Student: A phenylalanine lies among the helices of this site on FliS, a flagellar export chaperone from Rickettsiales. How does the nanobody approach it? Here are the sequences, each numbered sequentially, without an antibody numbering scheme.

Target: MNPLEKYKSTTAYTSSTQNQLIFIFDEILKLLYSAKKAMNEKNQESKFRILSRIIEVLYTLKMGVNQDFNQSSNQTIDIFYGATIYKLENINIKGEDPEELKPIIDAISEIRQALIKEVA

Starting nanobody: QVQLVESGGGLVQPGRSLRLSCAASGYTISDYSNAWYRQAPGKQRELVASIFSGGLIIYADSVKGRFTISRDNGKNTVYLQMNSLKPEDTAVYYCNVGFDTYWGQGTQVTVSS

Backbone model:
């Protein structure tokens, strides 16, 4: 079972859920770097496939955001997920500049780092 | 010791502008996310705007196009420029750093004719 399917099957907020979320953020980062590489190489097929996968994962995370974060943080993260999905959809349709992904990469890294500090 | 001090609130008429400031000490604002939240009487605290350490900015739908979050790293200060204020913007506005880690004491904004 891949990490996203394990995340979907979790019914309660736990420390195990937070570790699954950290792992999913790692996978999103790997995909974002791969998408950046595909865009640098002008490989449109790979770009579409990779960005579409990231968008799917972000939609799934957005559905669970209230279970994943405290009340104040979940509002910020929920809006972040929606804004990021919108930006990635636009990049997927007409984006040519791989540097458009850098602000997203940086923000995902910052959220991941905050999750790690909370668990530790 | 981290301290966040909000200022710039007040009573204003609808359609006017205010600029809120959050002066930070004890940490470097560019190293962390910074956010403005607000809480009206009898309501839950809600996000207004956030700026991530890398510069990504997000806004609540209710304030898009009217409010602007910014930061001045030289002054270690985060700002919220609030234009076209409406009575619905009446709330205590709070500065936050590090995804709910530290909070200021809040500044009251009242929009009333």
């Amino acid at each position: 079972m891949n990490p996203l399917e394990k995340y979907k099957s979790t019914t309660a907020y736990t420390s195990s859920t937070q570790n699954q979320l950290i792992f999913i953020f790692d996978e999103i980062l790997k995909l974002l770097y791969s998408a950046k590489k595909a865009m640098n190489e002008k490989n449109q097929e790979s770009k579409f496939r990779i960005l579409s996968r990231i968008i799917e994962v972000l939609y799934t995370l957005k559905m669970g955001v209230n279970q994943d974060f405290n009340q104040s943080s979940n509002q910020t993260i929920d809006i972040f997920y929606g804004a990021t999905i919108y930006k990635l959809e636009n990049i997927n349709i007409k984006g040519e500049d791989p540097e458009e992904l850098k602000p997203i990469i940086d923000a995902i890294s910052e959220i991941r780092q905050a999750l790690i500090k909370e668990v530790a | 010791q981290v301290q966040l001090v909000e200022s710039g609130g007040g009573l204003v008429q609808p359609g006017r502008s205010l600029r809120l400031s959050c002066a930070a000490s004890g940490y470097t604002i560019s190293d962390y996310s910074n956010a403005w939240y607000r809480q009206a009487p009898g309501k839950q605290r809600e996000l207004v705007a956030s700026i991530f350490s890398g510069g990504l900015i997000i806004y609540a739908d209710s304030v898009k196009g009217r409010f602007t979050i910014s930061r001045d790293n030289g002054k270690n200060t985060v700002y919220l420029q609030m234009n076209s204020l409406k009575p619905e913007d009446t709330a205590v506005y709070y500065c936050n750093v590090g995804f709910d880690t530290y909070w200021g004491q809040g500044t009251q904004v009242t929009v009333s004719s």

Tutor: Every structure here is computed, and every verdict on binding comes from a prediction rather than a measurement. That phenylalanine is the target's F80, and the binder meets it with F52, L56 and I58 of CDR2. Binder S33 and S53 hydrogen-bond to target E110, while F99 in CDR3 rests against target I77, E110, I111 and A114. Framework residues reach the target around S72, Q75 and T76.

Student: What happens with F52K+L56G?

Tutor: Predicted affinity decreases sharply. Binder F52 lies against target F80, A107 and I111, and L56 also covers F80, but the variant has no reliable modelled placement. Putting a charge on this nonpolar patch and removing a neighboring side chain could both hurt, and their effects can't be separated here.

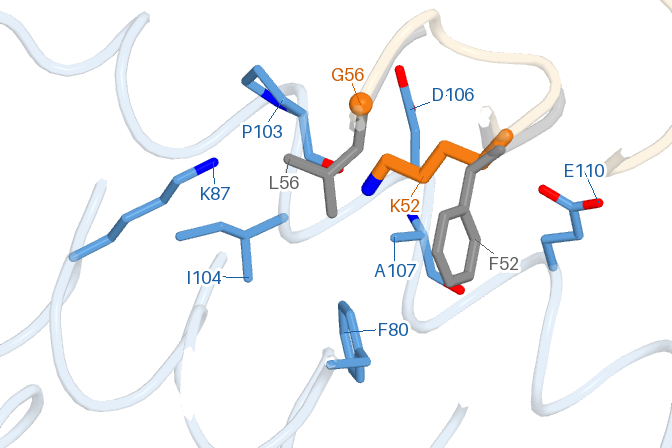
F52K+L56G is overlaid on the earlier pose near target F80, A107 and E110, with old side chains gray, new ones orange and target residues blue. Throughout, dashed lines are the polar contacts of just the one model drawn; the text goes by what most predictions agree on, which may be fewer bonds.

Student: And S33R, in CDR1?

Tutor: It is a better predicted binder and becomes the current lead. The backbone hydrogen bond to target E110 stays. Elsewhere, binder L56 moves from F80 to K87 and A107, I58 gains A83, and framework hydrogen bonds to S72 and Q75 disappear. A positive charge may suit the acidic E110, but no salt bridge appears, so the cause is uncertain.

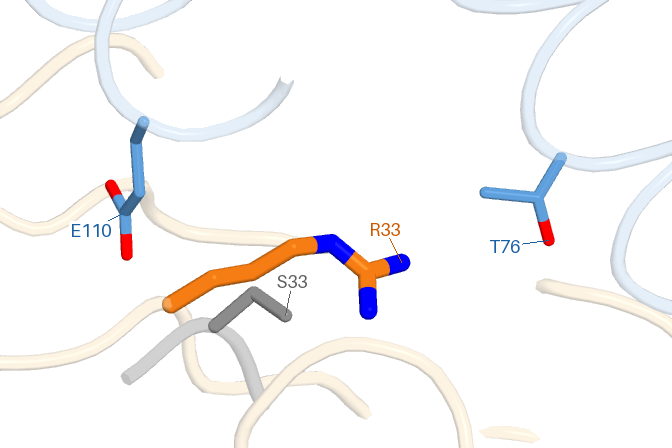
S33R is shown with target T76 and E110.

Student: What does S53L do?

Tutor: The variant is predicted to bind much worse. The binder's serine hydrogen-bonds to target E110 through both backbone and side chain. Leucine keeps the backbone bond and leans on E110, while binder F52 loses touch with that glutamate. Nonpolar contact seems a poor replacement for a hydroxyl beside a carboxylate.

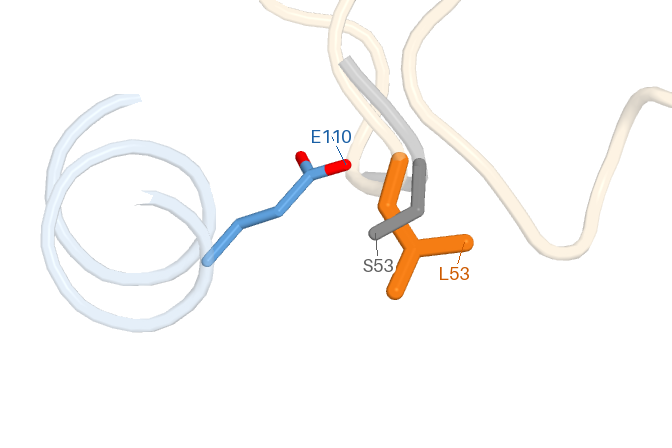
S53L appears beside target E110.

Student: How about G54D, next door?

Tutor: That is a far poorer predicted binder. Binder G54 only grazes target P103, D106 and E110, and with aspartate the complex can't be modelled confidently. The nearby acids could repel it, or the CDR2 turn may need glycine's small size and flexibility.

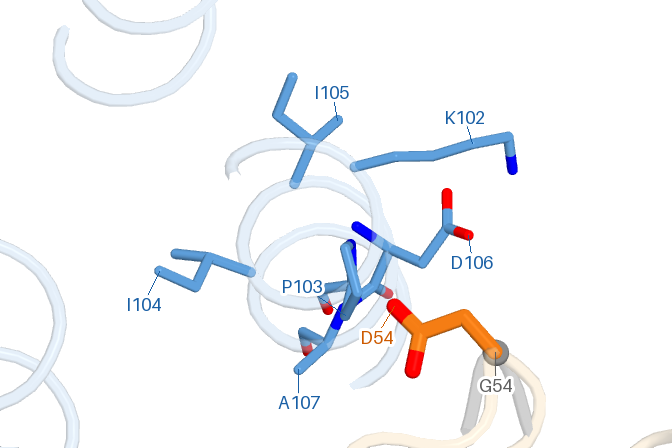
G54D is overlaid on the earlier pose near target P103, D106 and A107.

Student: What about G54E+F99V?

Tutor: Predicted affinity decreases steeply, and no dependable pose emerges. Glutamate brings another acid toward target D106 and E110, while valine shortens the binder side chain that covers E110, I111 and A114. Either could be responsible.

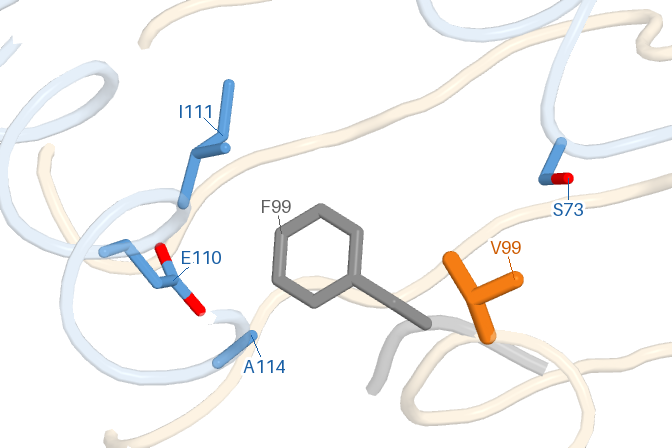
F99V is overlaid on the earlier pose with target S73, E110, I111 and A114.

Student: Suppose the substitution is F52M?

Tutor: It is predicted to bind far worse. In the current lead, the binder's ring touches target F80, A107, E110 and I111, whereas methionine leaves the docking uncertain. Since methionine is also nonpolar, I infer that the flat, rigid shape of the ring matters.

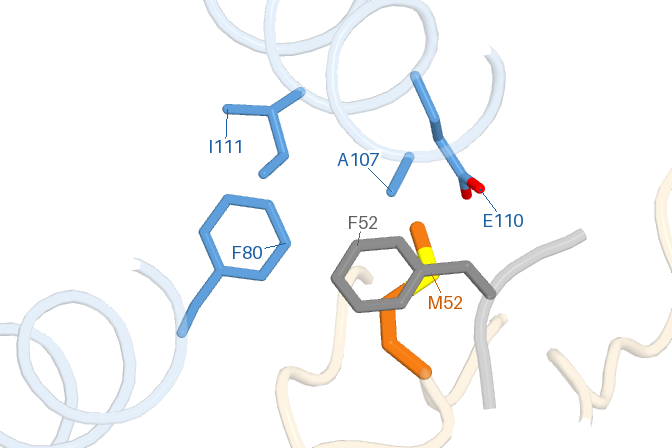
F52M is shown among target F80, A107, E110 and I111.

Student: How does Y32H+L56Y fare?

Tutor: Predicted affinity increases, and both substitutions pass into the current lead. Binder position 32 just brushes target E110 before and after. At 56, leucine touches target K87, P103 and A107. Tyrosine keeps those, adds F80, T84 and I104, and hydrogen-bonds to both the backbone and side chain of T84. A broad ring bridging the two helices is the likelier explanation, though the pair doesn't isolate it.

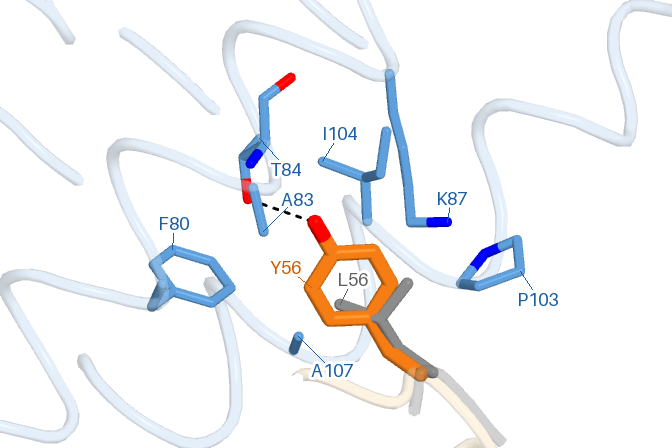
L56Y is shown with target F80, T84, K87, P103, I104 and A107.

Student: What comes of G54M?

Tutor: A much poorer predicted binder, with no trustworthy pose. The binder's glycine has only glancing contact with target D106 and E110. Methionine is uncharged, so repulsion can't explain every loss at this position. Limited room or a need for glycine's backbone angles would fit all the replacements so far.

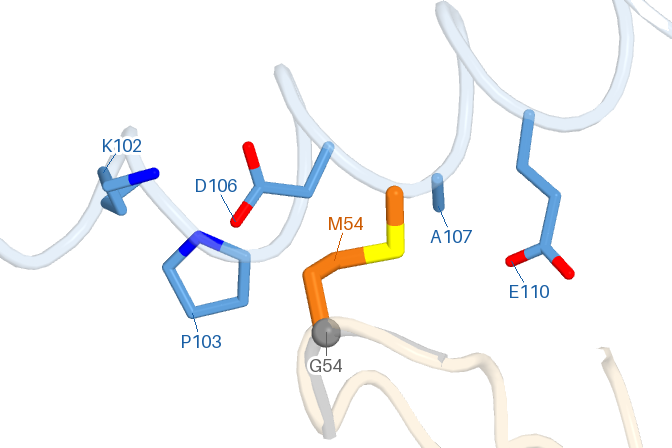
G54M is overlaid on the earlier pose near target P103, D106 and E110.

Student: And F52P+G54N?

Tutor: This variant is predicted to bind much worse, and its position on the target is unresolved. Proline removes the binder's ring from target F80, A107 and I111 and constrains the backbone, while asparagine adds bulk near D106 and E110. Both positions are sensitive to single substitutions, so neither can take all the blame.

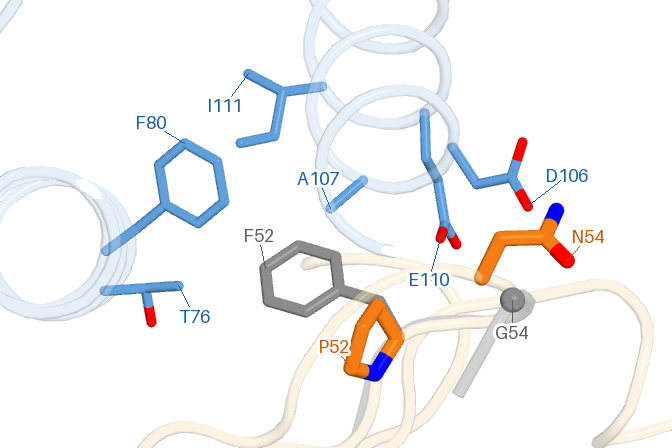
F52P+G54N is overlaid on the earlier pose near target F80, D106, A107, E110 and I111.

Student: What is the effect of T101K, in CDR3?

Tutor: Predicted affinity increases, so the lysine joins the current lead. Neither threonine nor lysine makes lasting contact with the target. Binder Q44 newly rests against target N70, but the contacts don't really explain the gain.

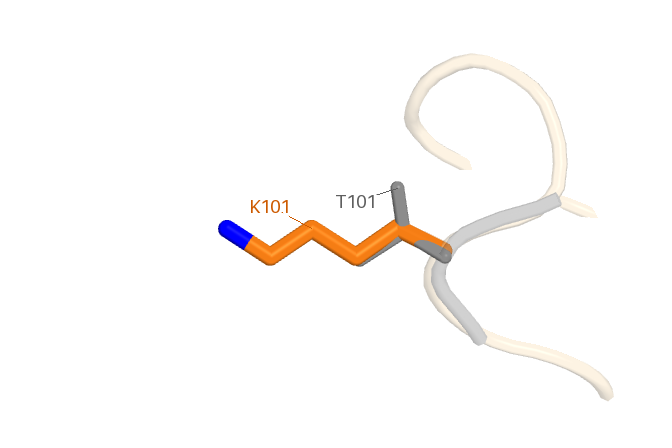
T101K is shown with no target residue close enough to be drawn.

Student: How does Y56F+Y59F compare?

Tutor: Predicted affinity is essentially unchanged, and the current lead stays. Binder F56 loses the hydrogen bonds to target T84, but still covers F80, T84, P103, I104 and A107, and adds A83 and K87. Position 59 hardly reaches target I79 with either ring. This suggests that the ring at 56 matters more than its hydroxyl.

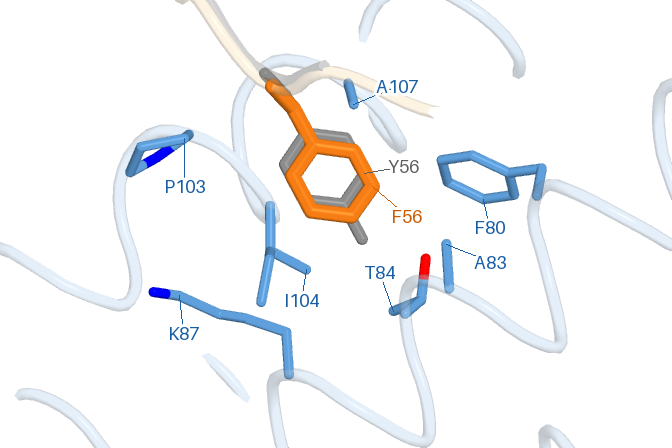
Y56F is shown with target F80, A83, T84, K87, P103, I104 and A107.

Student: What about Y56D?

Tutor: It is a far poorer predicted binder, and no convincing complex forms in the model. A short, charged aspartate probably can't cover the largely nonpolar surface that the binder's tyrosine spans, from target F80 to P103 and I104, even with K87 nearby.

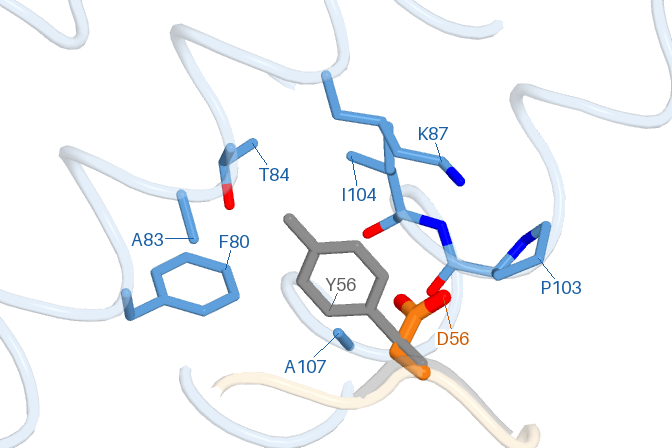
Y56D is overlaid on the earlier pose near target F80, T84, K87 and I104.

Student: And Y56G?

Tutor: Again predicted affinity decreases sharply, with no settled pose. Glycine brings no charge, so losing the ring's coverage of target F80, T84 and I104 seems enough, although a looser binder loop may contribute.

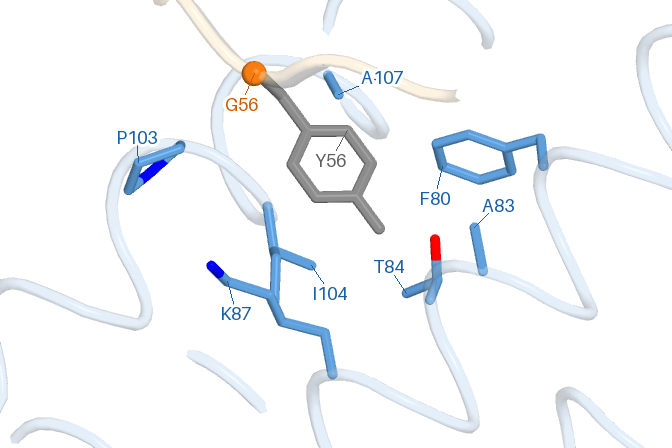
Y56G is overlaid on the earlier pose near target F80, T84, P103 and I104.

Student: What does F99N do?

Tutor: The variant is predicted to bind worse. Binder F99 sits against target E110, I111 and A114, whereas asparagine only skims A114. A small polar side chain apparently leaves that stretch of helix uncovered.

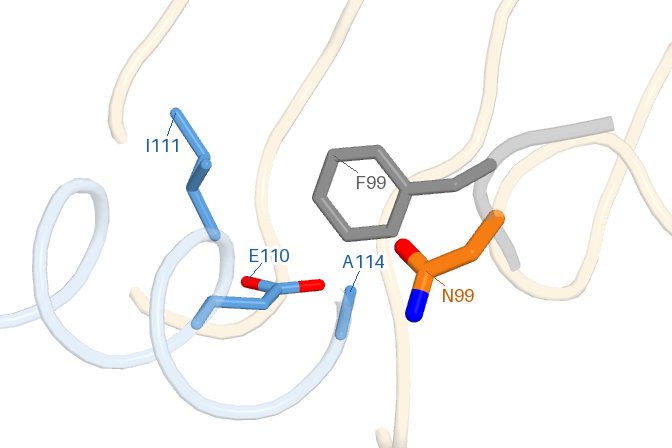
F99N appears with target E110, I111 and A114.

Student: And F99L+D100S?

Tutor: That is a much poorer predicted binder. Leucine loses target I111 and makes only faint contact with E110 and A114. Binder position 100 has no persistent target contact as either aspartate or serine. Leucine may lack the ring's reach, but the serine could also alter the loop.

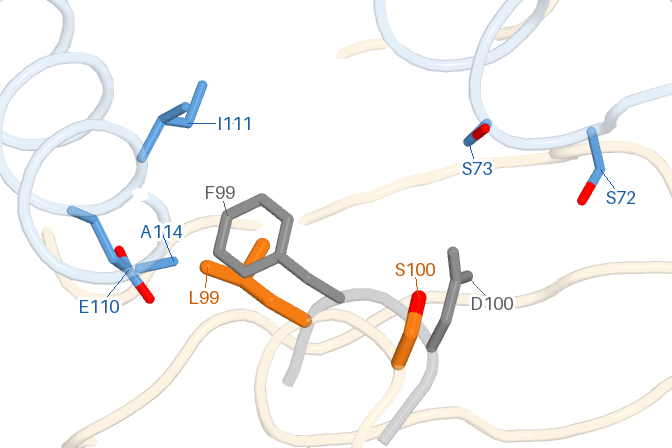
F99L+D100S is shown with target S72, S73, E110, I111 and A114.

Student: What happens with S53K+I58Y?

Tutor: Predicted affinity decreases, so neither substitution is kept. Binder K53 retains the backbone bond to target E110 but loses serine's side-chain bond, despite its opposite charge. Y58 keeps isoleucine's contacts with target I79, F80 and A83 and adds a hydrogen bond to the T76 backbone. Binder I57 gains a backbone bond to K87, while Y56 packs less against T84. The missing serine hydroxyl would fit the S53L result, but Y58 may share responsibility.

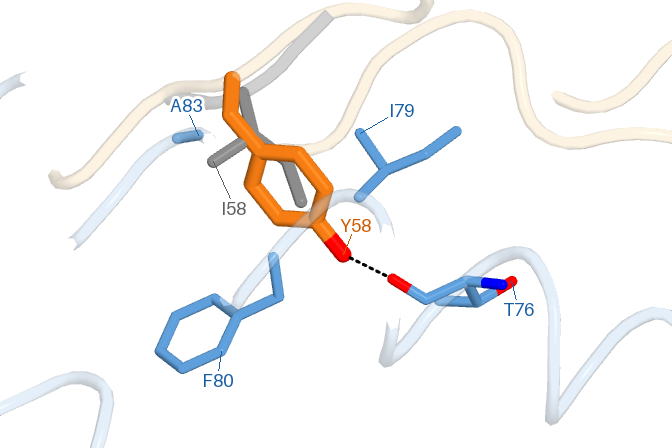
I58Y is shown with target T76, I79, F80 and A83.

Student: Which design is best overall?

Tutor: The one carrying Y32H+S33R+L56Y+T101K. It is a far better predicted binder than the start, with a confidently modelled interface.

Final nanobody: QVQLVESGGGLVQPGRSLRLSCAASGYTISDHRNAWYRQAPGKQRELVASIFSGGYIIYADSVKGRFTISRDNGKNTVYLQMNSLKPEDTAVYYCNVGFDKYWGQGTQVTVSS

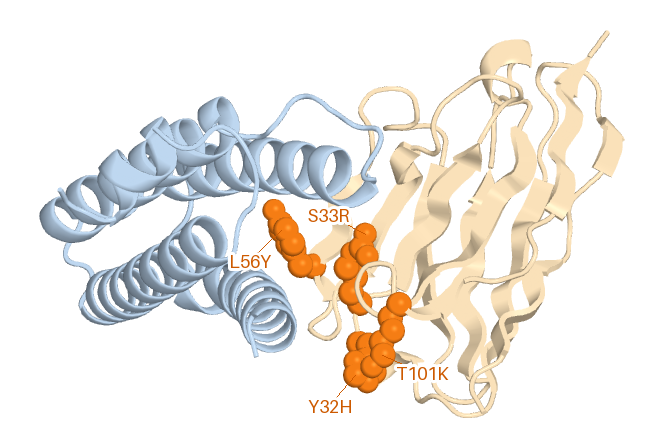
The whole final complex shows the target in pale blue, the binder in pale orange and the side chains that differ from the start as orange spheres.

Student: So what does this target want from a binder?

Tutor: The predictions favor aromatic rings over its nonpolar helical surface: binder F52 on target F80, A107 and I111, tyrosine or phenylalanine at 56 between F80, T84 and I104, and F99 on I111 and A114. Binder I58 and L47 cover the neighboring surface around target I79, though neither is varied alone.

At target E110, they favor binder S53, with its hydroxyl, and R33, which bonds through its backbone. Binder K101 is also favored, for unclear reasons. They disfavor replacing G54, giving up the rings at 52 or 99 even for other nonpolar side chains, and putting aspartate or glycine at 56.